A nanobody interface with HxsD, mutation by mutation

The target was HxsD, a bacterial His-Xaa-Ser system protein, and the sequence used may represent just one domain. The modelled site consisted mostly of beta strands, together with nearby loops and part of a helix.

Target sequence: MTTSMSDVVVVFSASVQSLGALQEAAYRLIGQASCHIDESDGRYVCRLSPSHLQIDGDELRTHFLNLVTDENLREKVGRETGRLRDVIVALAFGSLAERE

Starting nanobody (VHH, 125 residues): EVQLVESGGGLVQAGGSLRLFCAASGFTFPPEIFAWLRQAPGKRREWVAYITIGGRTLYADSVRDRFTISRDNAKNTVSLQMNSLKPEDTAIYFCAAAENATPRGIILEFIIRHWGQGTQVTVSS

Folding the sequences together gives this model.
Amino acid sequence: MTTSMSDVVVVFSASVQSLGALQEAAYRLIGQASCHIDESDGRYVCRLSPSHLQIDGDELRTHFLNLVTDENLREKVGRETGRLRDVIVALAFGSLAERE
Amino acid sequence: EVQLVESGGGLVQAGGSLRLFCAASGFTFPPEIFAWLRQAPGKRREWVAYITIGGRTLYADSVRDRFTISRDNAKNTVSLQMNSLKPEDTAIYFCAAAENATPRGIILEFIIRHWGQGTQVTVSS
Repeated sequence: MTTSMSDVVVVFSASVQSLGALQEAAYRLIGQASCHIDESDGRYVCRLSPSHLQIDGDELRTHFLNLVTDENLREKVGRETGRLRDVIVALAFGSLAERE
Repeated sequence: EVQLVESGGGLVQAGGSLRLFCAASGFTFPPEIFAWLRQAPGKRREWVAYITIGGRTLYADSVRDRFTISRDNAKNTVSLQMNSLKPEDTAIYFCAAAENATPRGIILEFIIRHWGQGTQVTVSS
């Protein structure tokens, strides 16, 4: 059994933190760490295991938290621009049909 | 030098109980977090429970209501009482510790830097 690497654990409340943002942040760390996200008792328990001994646990923690913040912002912007994107597509489709 | 030594593992029949112990030495201050993790053959290591220095606990859903984590800060020990054991609980159980933890409102973060060698728990039908 290999237990030589440090694990970073971050616990979030599922009521205020989306799973999607956590999954996207974890995906962006592929190559640096594996991430396991467990849901329990209204919380997401994220456990990141570094891929290499040279990866500093403090730096990995900071990087993950910054990515979660970034992905949370992307979700908010995505919701707002999704409505705008739907309007833009509708206008483009209508304009294309008129050119007929 | 920090050392974590697990004990109390063994063979037990389904429905039975077992109590695991972990003795921690080499810490200047009691660790903020003790945790138990487990790894079954052919499976990834999974989280079982953690306990903060203040006594707050969180359990994996698969063991909630059956397992109880507790710690003695004066002795730097942590235990895991396992009741109503199932064959699915068969695994090597690891004691783990994090020296520091940051509570940030609704989130908690820590880094596990210390692991025990593990103790085998086998649950037979």

All structures here were computed, and each effect on binding was judged from a prediction model's assessment of the interface rather than measured. Numbering is sequential along each chain, not by an antibody scheme, and residues belong to the nanobody unless labelled as the target's.

In the starting model, CDR3 ran alongside a target strand, with Leu108, Phe110 and Ile112 making backbone hydrogen bonds to target Val11, Val9 and Asp7, respectively. CDR2 and the framework met a second patch between target His36 and Arg47. Each variant was built on and compared with the template, meaning the best design up to that point.

1. Ile112His ranked far lower than the starting design. Ile112 in CDR3 had rested its side chain against target Val9 while its backbone bonded to target Asp7. With histidine, the model found no reliable binding arrangement. A polar ring was probably a poor partner for the nonpolar valine.

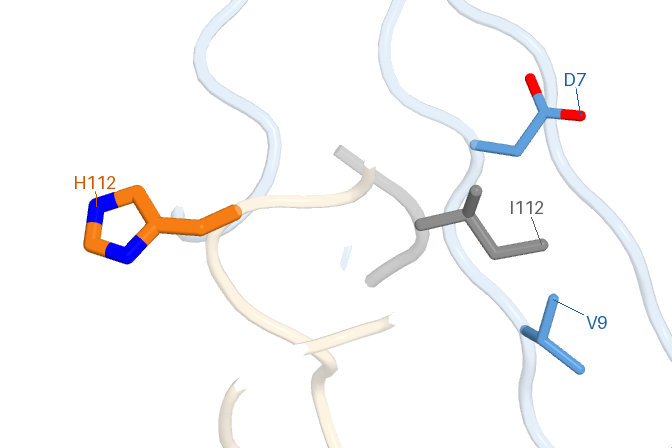
Ile112His is overlaid on the template pose near target Asp7 and Val9, with the old side chain gray, the new one orange and target residues blue. Only one of the repeated predictions is pictured each time, with dashes for its possible hydrogen bonds; some don't hold up in repeat predictions, and the text doesn't count them.

2. Phe110Val was predicted to be very damaging. Phe110 sat in the middle of the paired stretch, both hydrogen bonding to target Val9 and lying against it, and the variant could not be placed with confidence. Valine suits strands and offers the same backbone groups, so the loss of the large ring was the likelier problem.

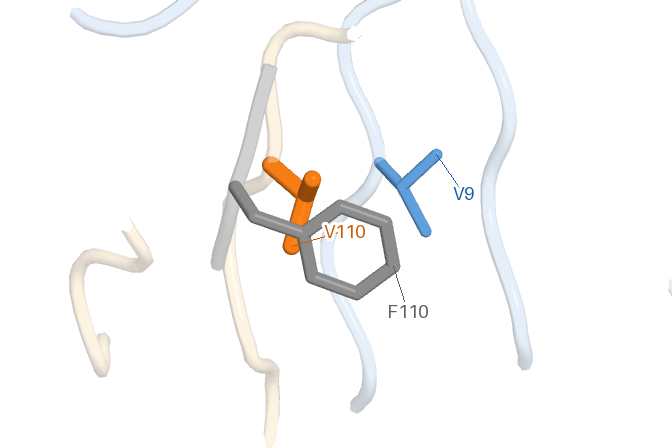
Phe110Val is shown on the template pose beside target Val9.

3. Phe110Ile also made the nanobody much less likely to bind, by the model. Isoleucine offered target Val9 more hydrocarbon than valine had, yet no convincing complex emerged. This suggested that the position needed the size or flat shape of phenylalanine as well as its hydrophobicity.

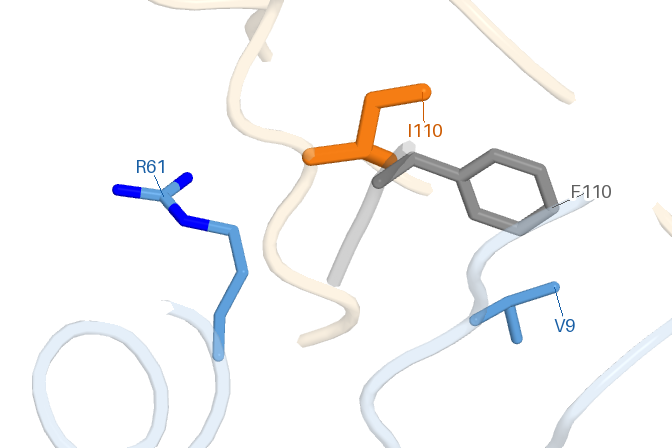
Phe110Ile is overlaid on the template pose with target Val9 and Arg61.

4. With Ile106Trp, predicted affinity fell sharply. Ile106 had touched target Ser13 and Val16 at one end of the CDR3 contact region. The much larger indole may not have fitted where the target strand turns into a loop, although the variant's placement was too uncertain to confirm a clash.

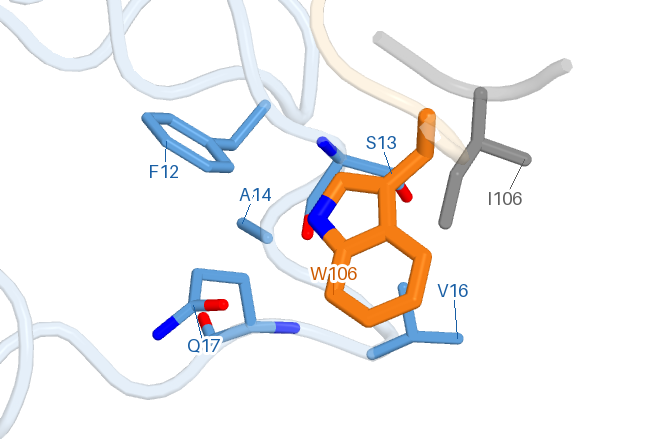
Ile106Trp appears on the template pose near target Phe12, Ser13 and Val16.

5. Thr57Gln + Leu108Ile + Phe110Asn ranked far below the template. Thr57 in CDR2 had no steady contact, whereas the other two residues had paired with target Val11 and Val9. The model lost any clear docking. A polar amide replacing the Phe110 ring was a plausible cause, but its effect could not be separated from the others.

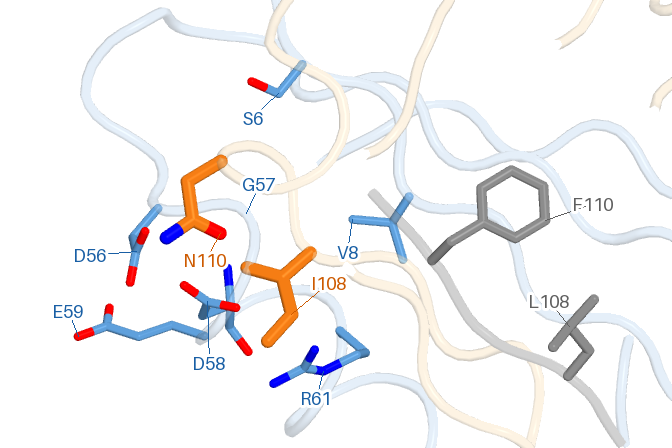
Phe110Asn and Leu108Ile are overlaid on the template pose, with target Val8, Asp58 and Arg61 among the residues drawn.

6. Thr57Asp + Leu108Phe + Ile112Val was predicted to be strongly damaging. It added a charge at a noncontacting position, enlarged the residue paired with target Val11 and shortened the one lying against target Val9. No dependable complex resulted. Extra bulk at 108 or reduced reach at 112 could have disturbed the strand pairing.

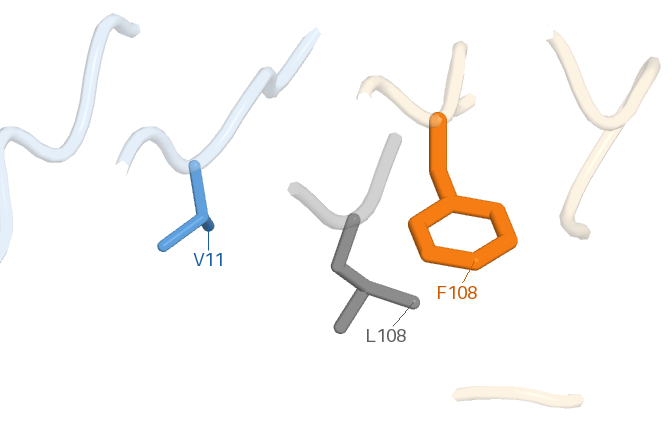
Leu108Phe is shown on the template pose next to target Val11.

7. Ile107Tyr + Phe110Asp + Arg113His brought a large fall in predicted affinity. Ile107 had contacted target Val11 and Phe12, Phe110 had covered target Val9, and Arg113 had formed a salt bridge with target Asp58. The variant had no well-defined binding mode. Putting an acid on a nonpolar surface and weakening a charge pair could both have contributed.

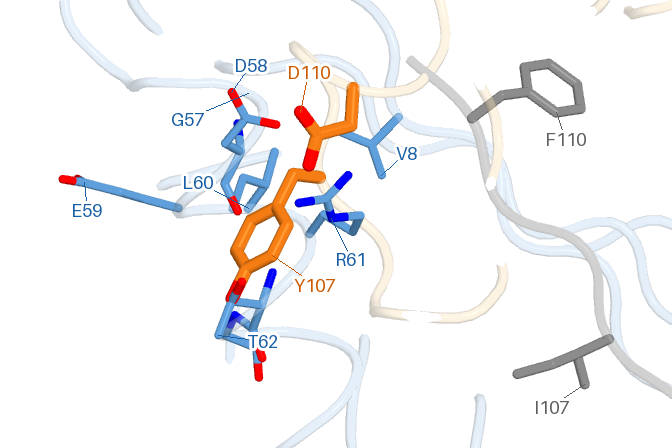
Ile107Tyr and Phe110Asp are laid onto the template pose with target Val8 and the stretch from Gly57 to His63.

8. Leu108Tyr ranked much lower. The only steady contact of Leu108 had been its backbone bond to target Val11, which tyrosine could in principle also make, yet the model could no longer position the nanobody reliably. The contacts did not explain this sensitivity.

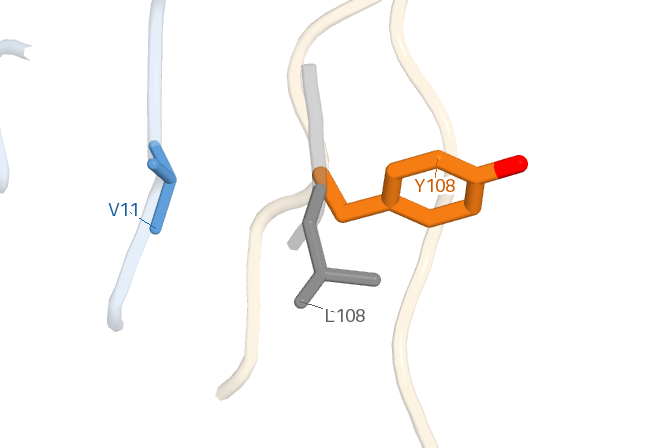
Leu108Tyr is overlaid on the template pose beside target Val11.

9. Leu58Tyr + Tyr59Ser + Leu108Ile was far less likely to bind, by the model. In CDR2, Leu58 had leaned on target Arg43, and Tyr59 had made a backbone hydrogen bond to target Ser40. Leu108Ile moved a side-chain branch next to the backbone that paired with target Val11. With both patches altered and no trustworthy structure, the loss could not be assigned to one mutation.

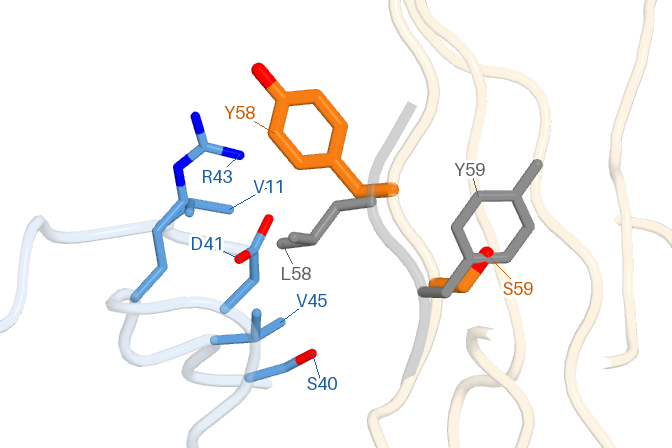
Leu58Tyr and Tyr59Ser appear on the template pose with target Ser40, Asp41, Arg43 and Val45.

10. Ile112Leu ranked higher and became the new template. Leucine kept both the backbone bond to target Asp7 and the contact with target Val9, while Ile107 lost its contact with target Val11. Those contacts did not explain the gain. Leucine branches farther from the backbone than isoleucine and may simply have fitted the same surface more comfortably.

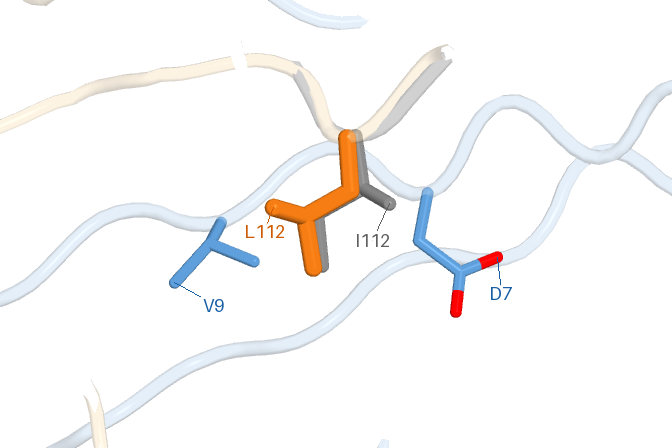
Ile112Leu is shown with target Asp7 and Val9.

11. Leu108Asp caused predicted affinity to drop steeply from that of the new template. The backbone pairing with target Val11 gave way to an uncertain arrangement. Aspartate is a poor strand former, but tyrosine is a good one and had also fared badly, so the aliphatic shape of leucine may have helped to organize CDR3.

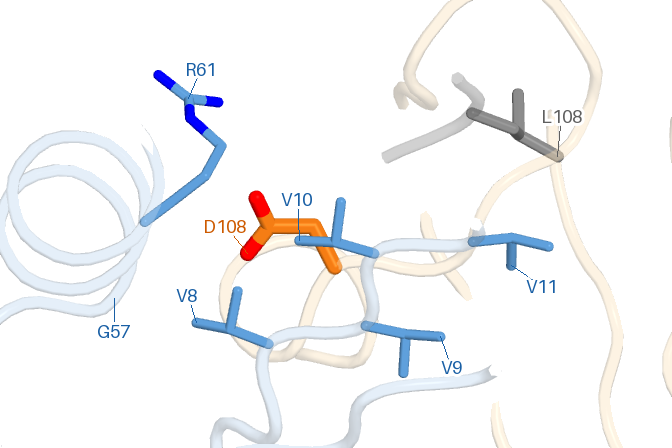
Leu108Asp is laid onto the template pose with target Val8 through Val11, Gly57 and Arg61.

12. Tyr50Val + Leu108Met + Leu112Asn was predicted to be highly damaging. Tyr50 in CDR2 had lain against target Val11, the backbone partner of Leu108, and Leu112 had covered target Val9. The model did not settle on a complex. A smaller residue at 50 and a polar one at 112 probably left these valines less well covered, though neither was tested alone.

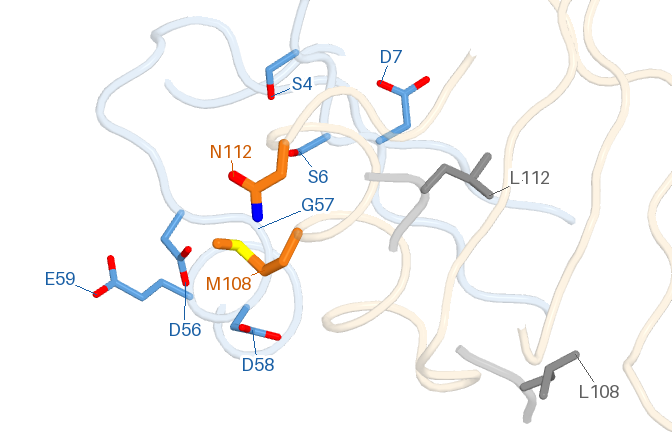
Leu112Asn and Leu108Met are overlaid on the template pose with target residues including Ser6, Asp7 and Asp58.

13. Tyr50Val + Ile111Leu + Arg113Ser ranked far lower. Ile111 had spanned target Ser6, Val8, Gly57 and Asp58, reaching from the strand to the helix. The variant reshaped this residue, shrank the one touching target Val11 and removed the charge paired with target Asp58. Any of these could explain why it lacked a credible placement.

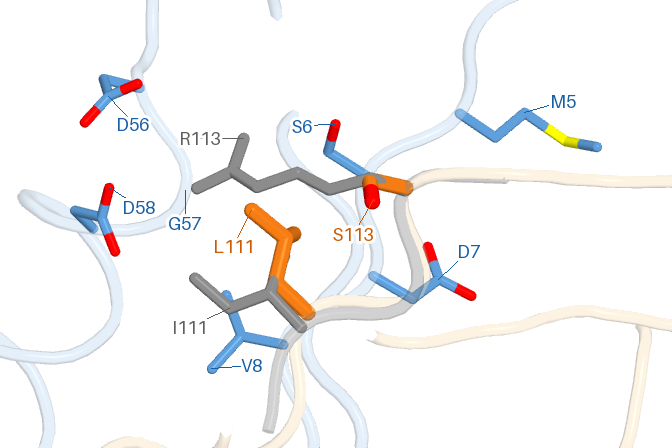
Ile111Leu and Arg113Ser are shown on the template pose near target Ser6, Val8, Gly57 and Asp58.

14. Arg113Pro left the nanobody much less likely to bind, according to the model. Proline could not replace the salt bridge to target Asp58, and the predicted complex became unreliable. Its ring also restricts the backbone, here directly beside the paired Leu112, so the cause may have been charge, geometry or both.

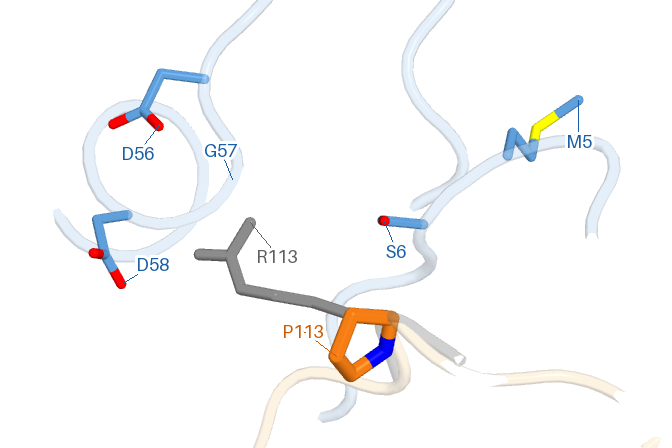
Arg113Pro is shown with target Met5, Ser6 and Asp56 through Asp58.

15. With Ile33Val + Arg56Asp + Glu109Thr, predicted affinity rose greatly, and all three mutations were carried into the template. Positions 33 in CDR1 and 56 in CDR2 had no steady target contact before or after. Glu109 had touched target Val10 and formed a salt bridge with target Arg61. Threonine gave up the bridge but still lay against both residues, and it added a hydrogen bond to the backbone of target Val9. Meanwhile, Ile111 gained contact with target Arg61, and Ile106 no longer rested against target Ser13. A short, strand-favoring residue with a hydroxyl plausibly reinforced the pairing, but no variant isolated its contribution.

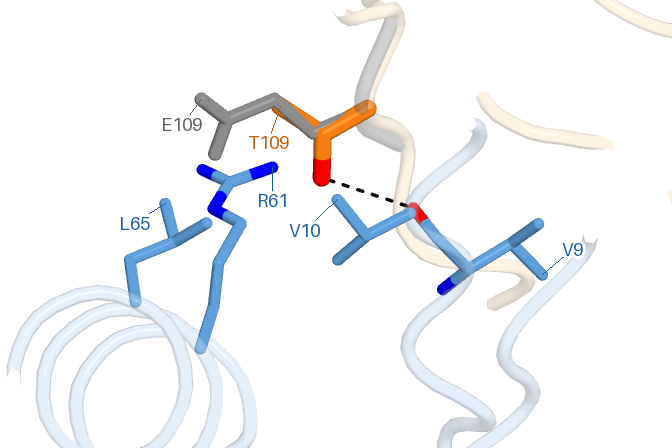
Glu109Thr is shown among target Val9, Val10, Arg61 and Leu65.

16. Glu32Gln + Ile106Gly + Ile107Val was predicted to be tolerated, ranking about level with the template, which was kept. Position 32 in CDR1 made no steady contact either way, and Val107 preserved the contact with target Phe12. Ile106 had made a backbone bond to target Ser13 and touched target Val16, whereas glycine only grazed target Val11 through Ser13. Thr109 also lost its bond to target Val9. Unless the mutations offset one another, neither that bond nor the Ile106 side chain seemed essential.

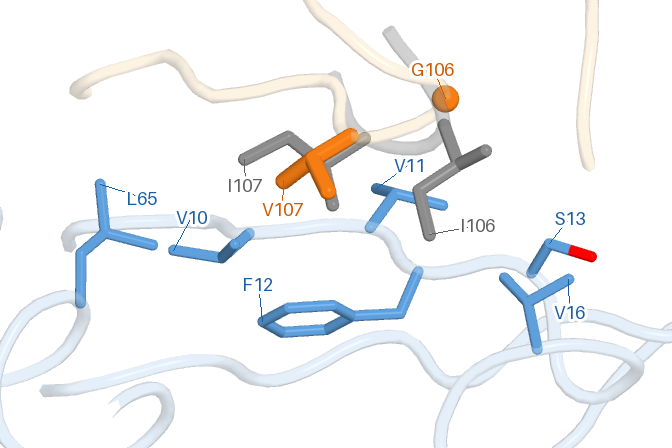
Ile107Val and Ile106Gly are shown with target Val11, Phe12, Ser13 and Val16.

17. Tyr50Met + Phe110Ile + Leu112His ranked far beneath the template. It replaced the ring against target Val11 and both side chains against target Val9, leaving the docking unresolved. Isoleucine at 110 and histidine at 112 had each been very unfavorable alone in the starting design, so little could be concluded about Met50.

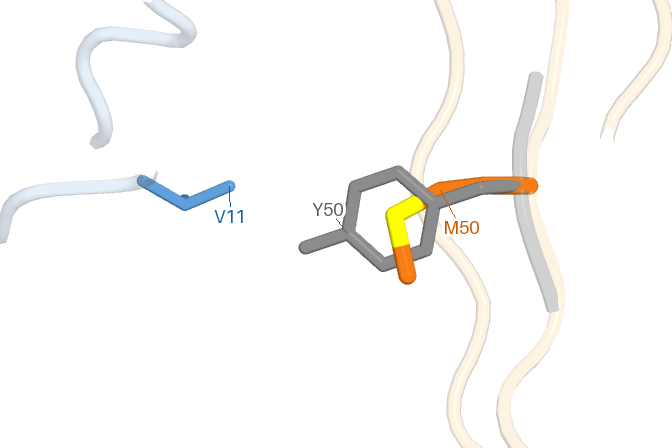
Tyr50Met is overlaid on the template pose beside target Val11.

18. Leu108Arg + Leu112His + Arg113Lys was predicted to be severely damaging. The two leucines had paired with target Val11 and Asp7, and the model gave no firm placement for the variant. Lysine could in principle have kept the salt bridge to target Asp58, which made the polar replacements of the leucines the likelier causes.

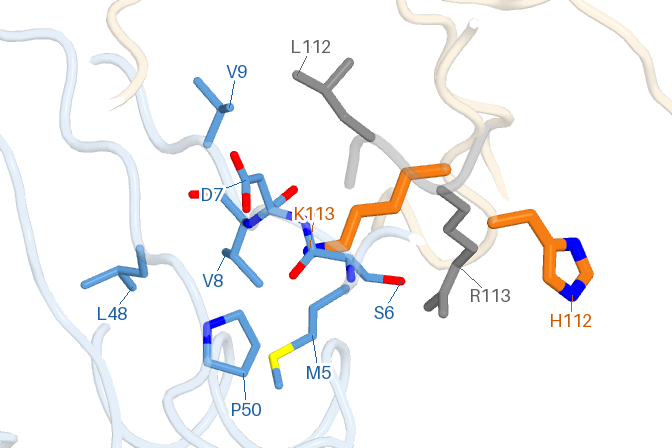
Arg113Lys and Leu112His appear on the template pose with target Met5 through Val9.

The best design overall was variant 15, which carried Ile33Val + Arg56Asp + Glu109Thr + Ile112Leu relative to the start. It ranked far higher than the starting nanobody, and its interface was predicted with confidence.

Final sequence: EVQLVESGGGLVQAGGSLRLFCAASGFTFPPEVFAWLRQAPGKRREWVAYITIGGDTLYADSVRDRFTISRDNAKNTVSLQMNSLKPEDTAIYFCAAAENATPRGIILTFILRHWGQGTQVTVSS

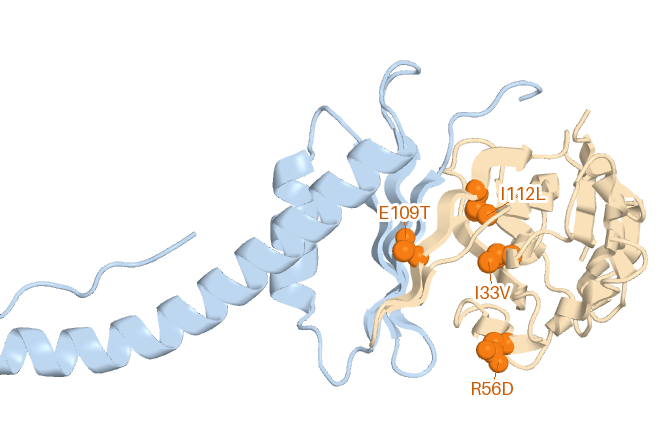
The whole final complex is shown with the target pale blue, the nanobody pale orange and side chains that differ from the start as orange spheres.

The predictions favored a CDR3 that paired like an extra strand with target Asp7, Val9 and Val11. The preferred side chains were leucine at 108, phenylalanine at 110 and leucine rather than isoleucine at 112, with the last two covering target Val9. Between them, Thr109 and Ile111 reached toward the target helix, and the positive Arg113 met target Asp58. Support for the small, polar Thr109 came only in combination with Val33 and Asp56. The best design also retained Tyr50 against target Val11, and Trp47, Leu58, Tyr59 and Asp61 around target Ser40 and Arg43, though none of these was varied alone.

The model disfavored tyrosine or aspartate at 108, smaller branched residues at 110, histidine at 112 and proline at 113. Positions 106 and 107 accepted smaller side chains together, but tryptophan at 106 was predicted to be very damaging. Above all, the predictions favored preserving the backbone pairing and keeping well-fitted nonpolar side chains over the target's valine-rich strand.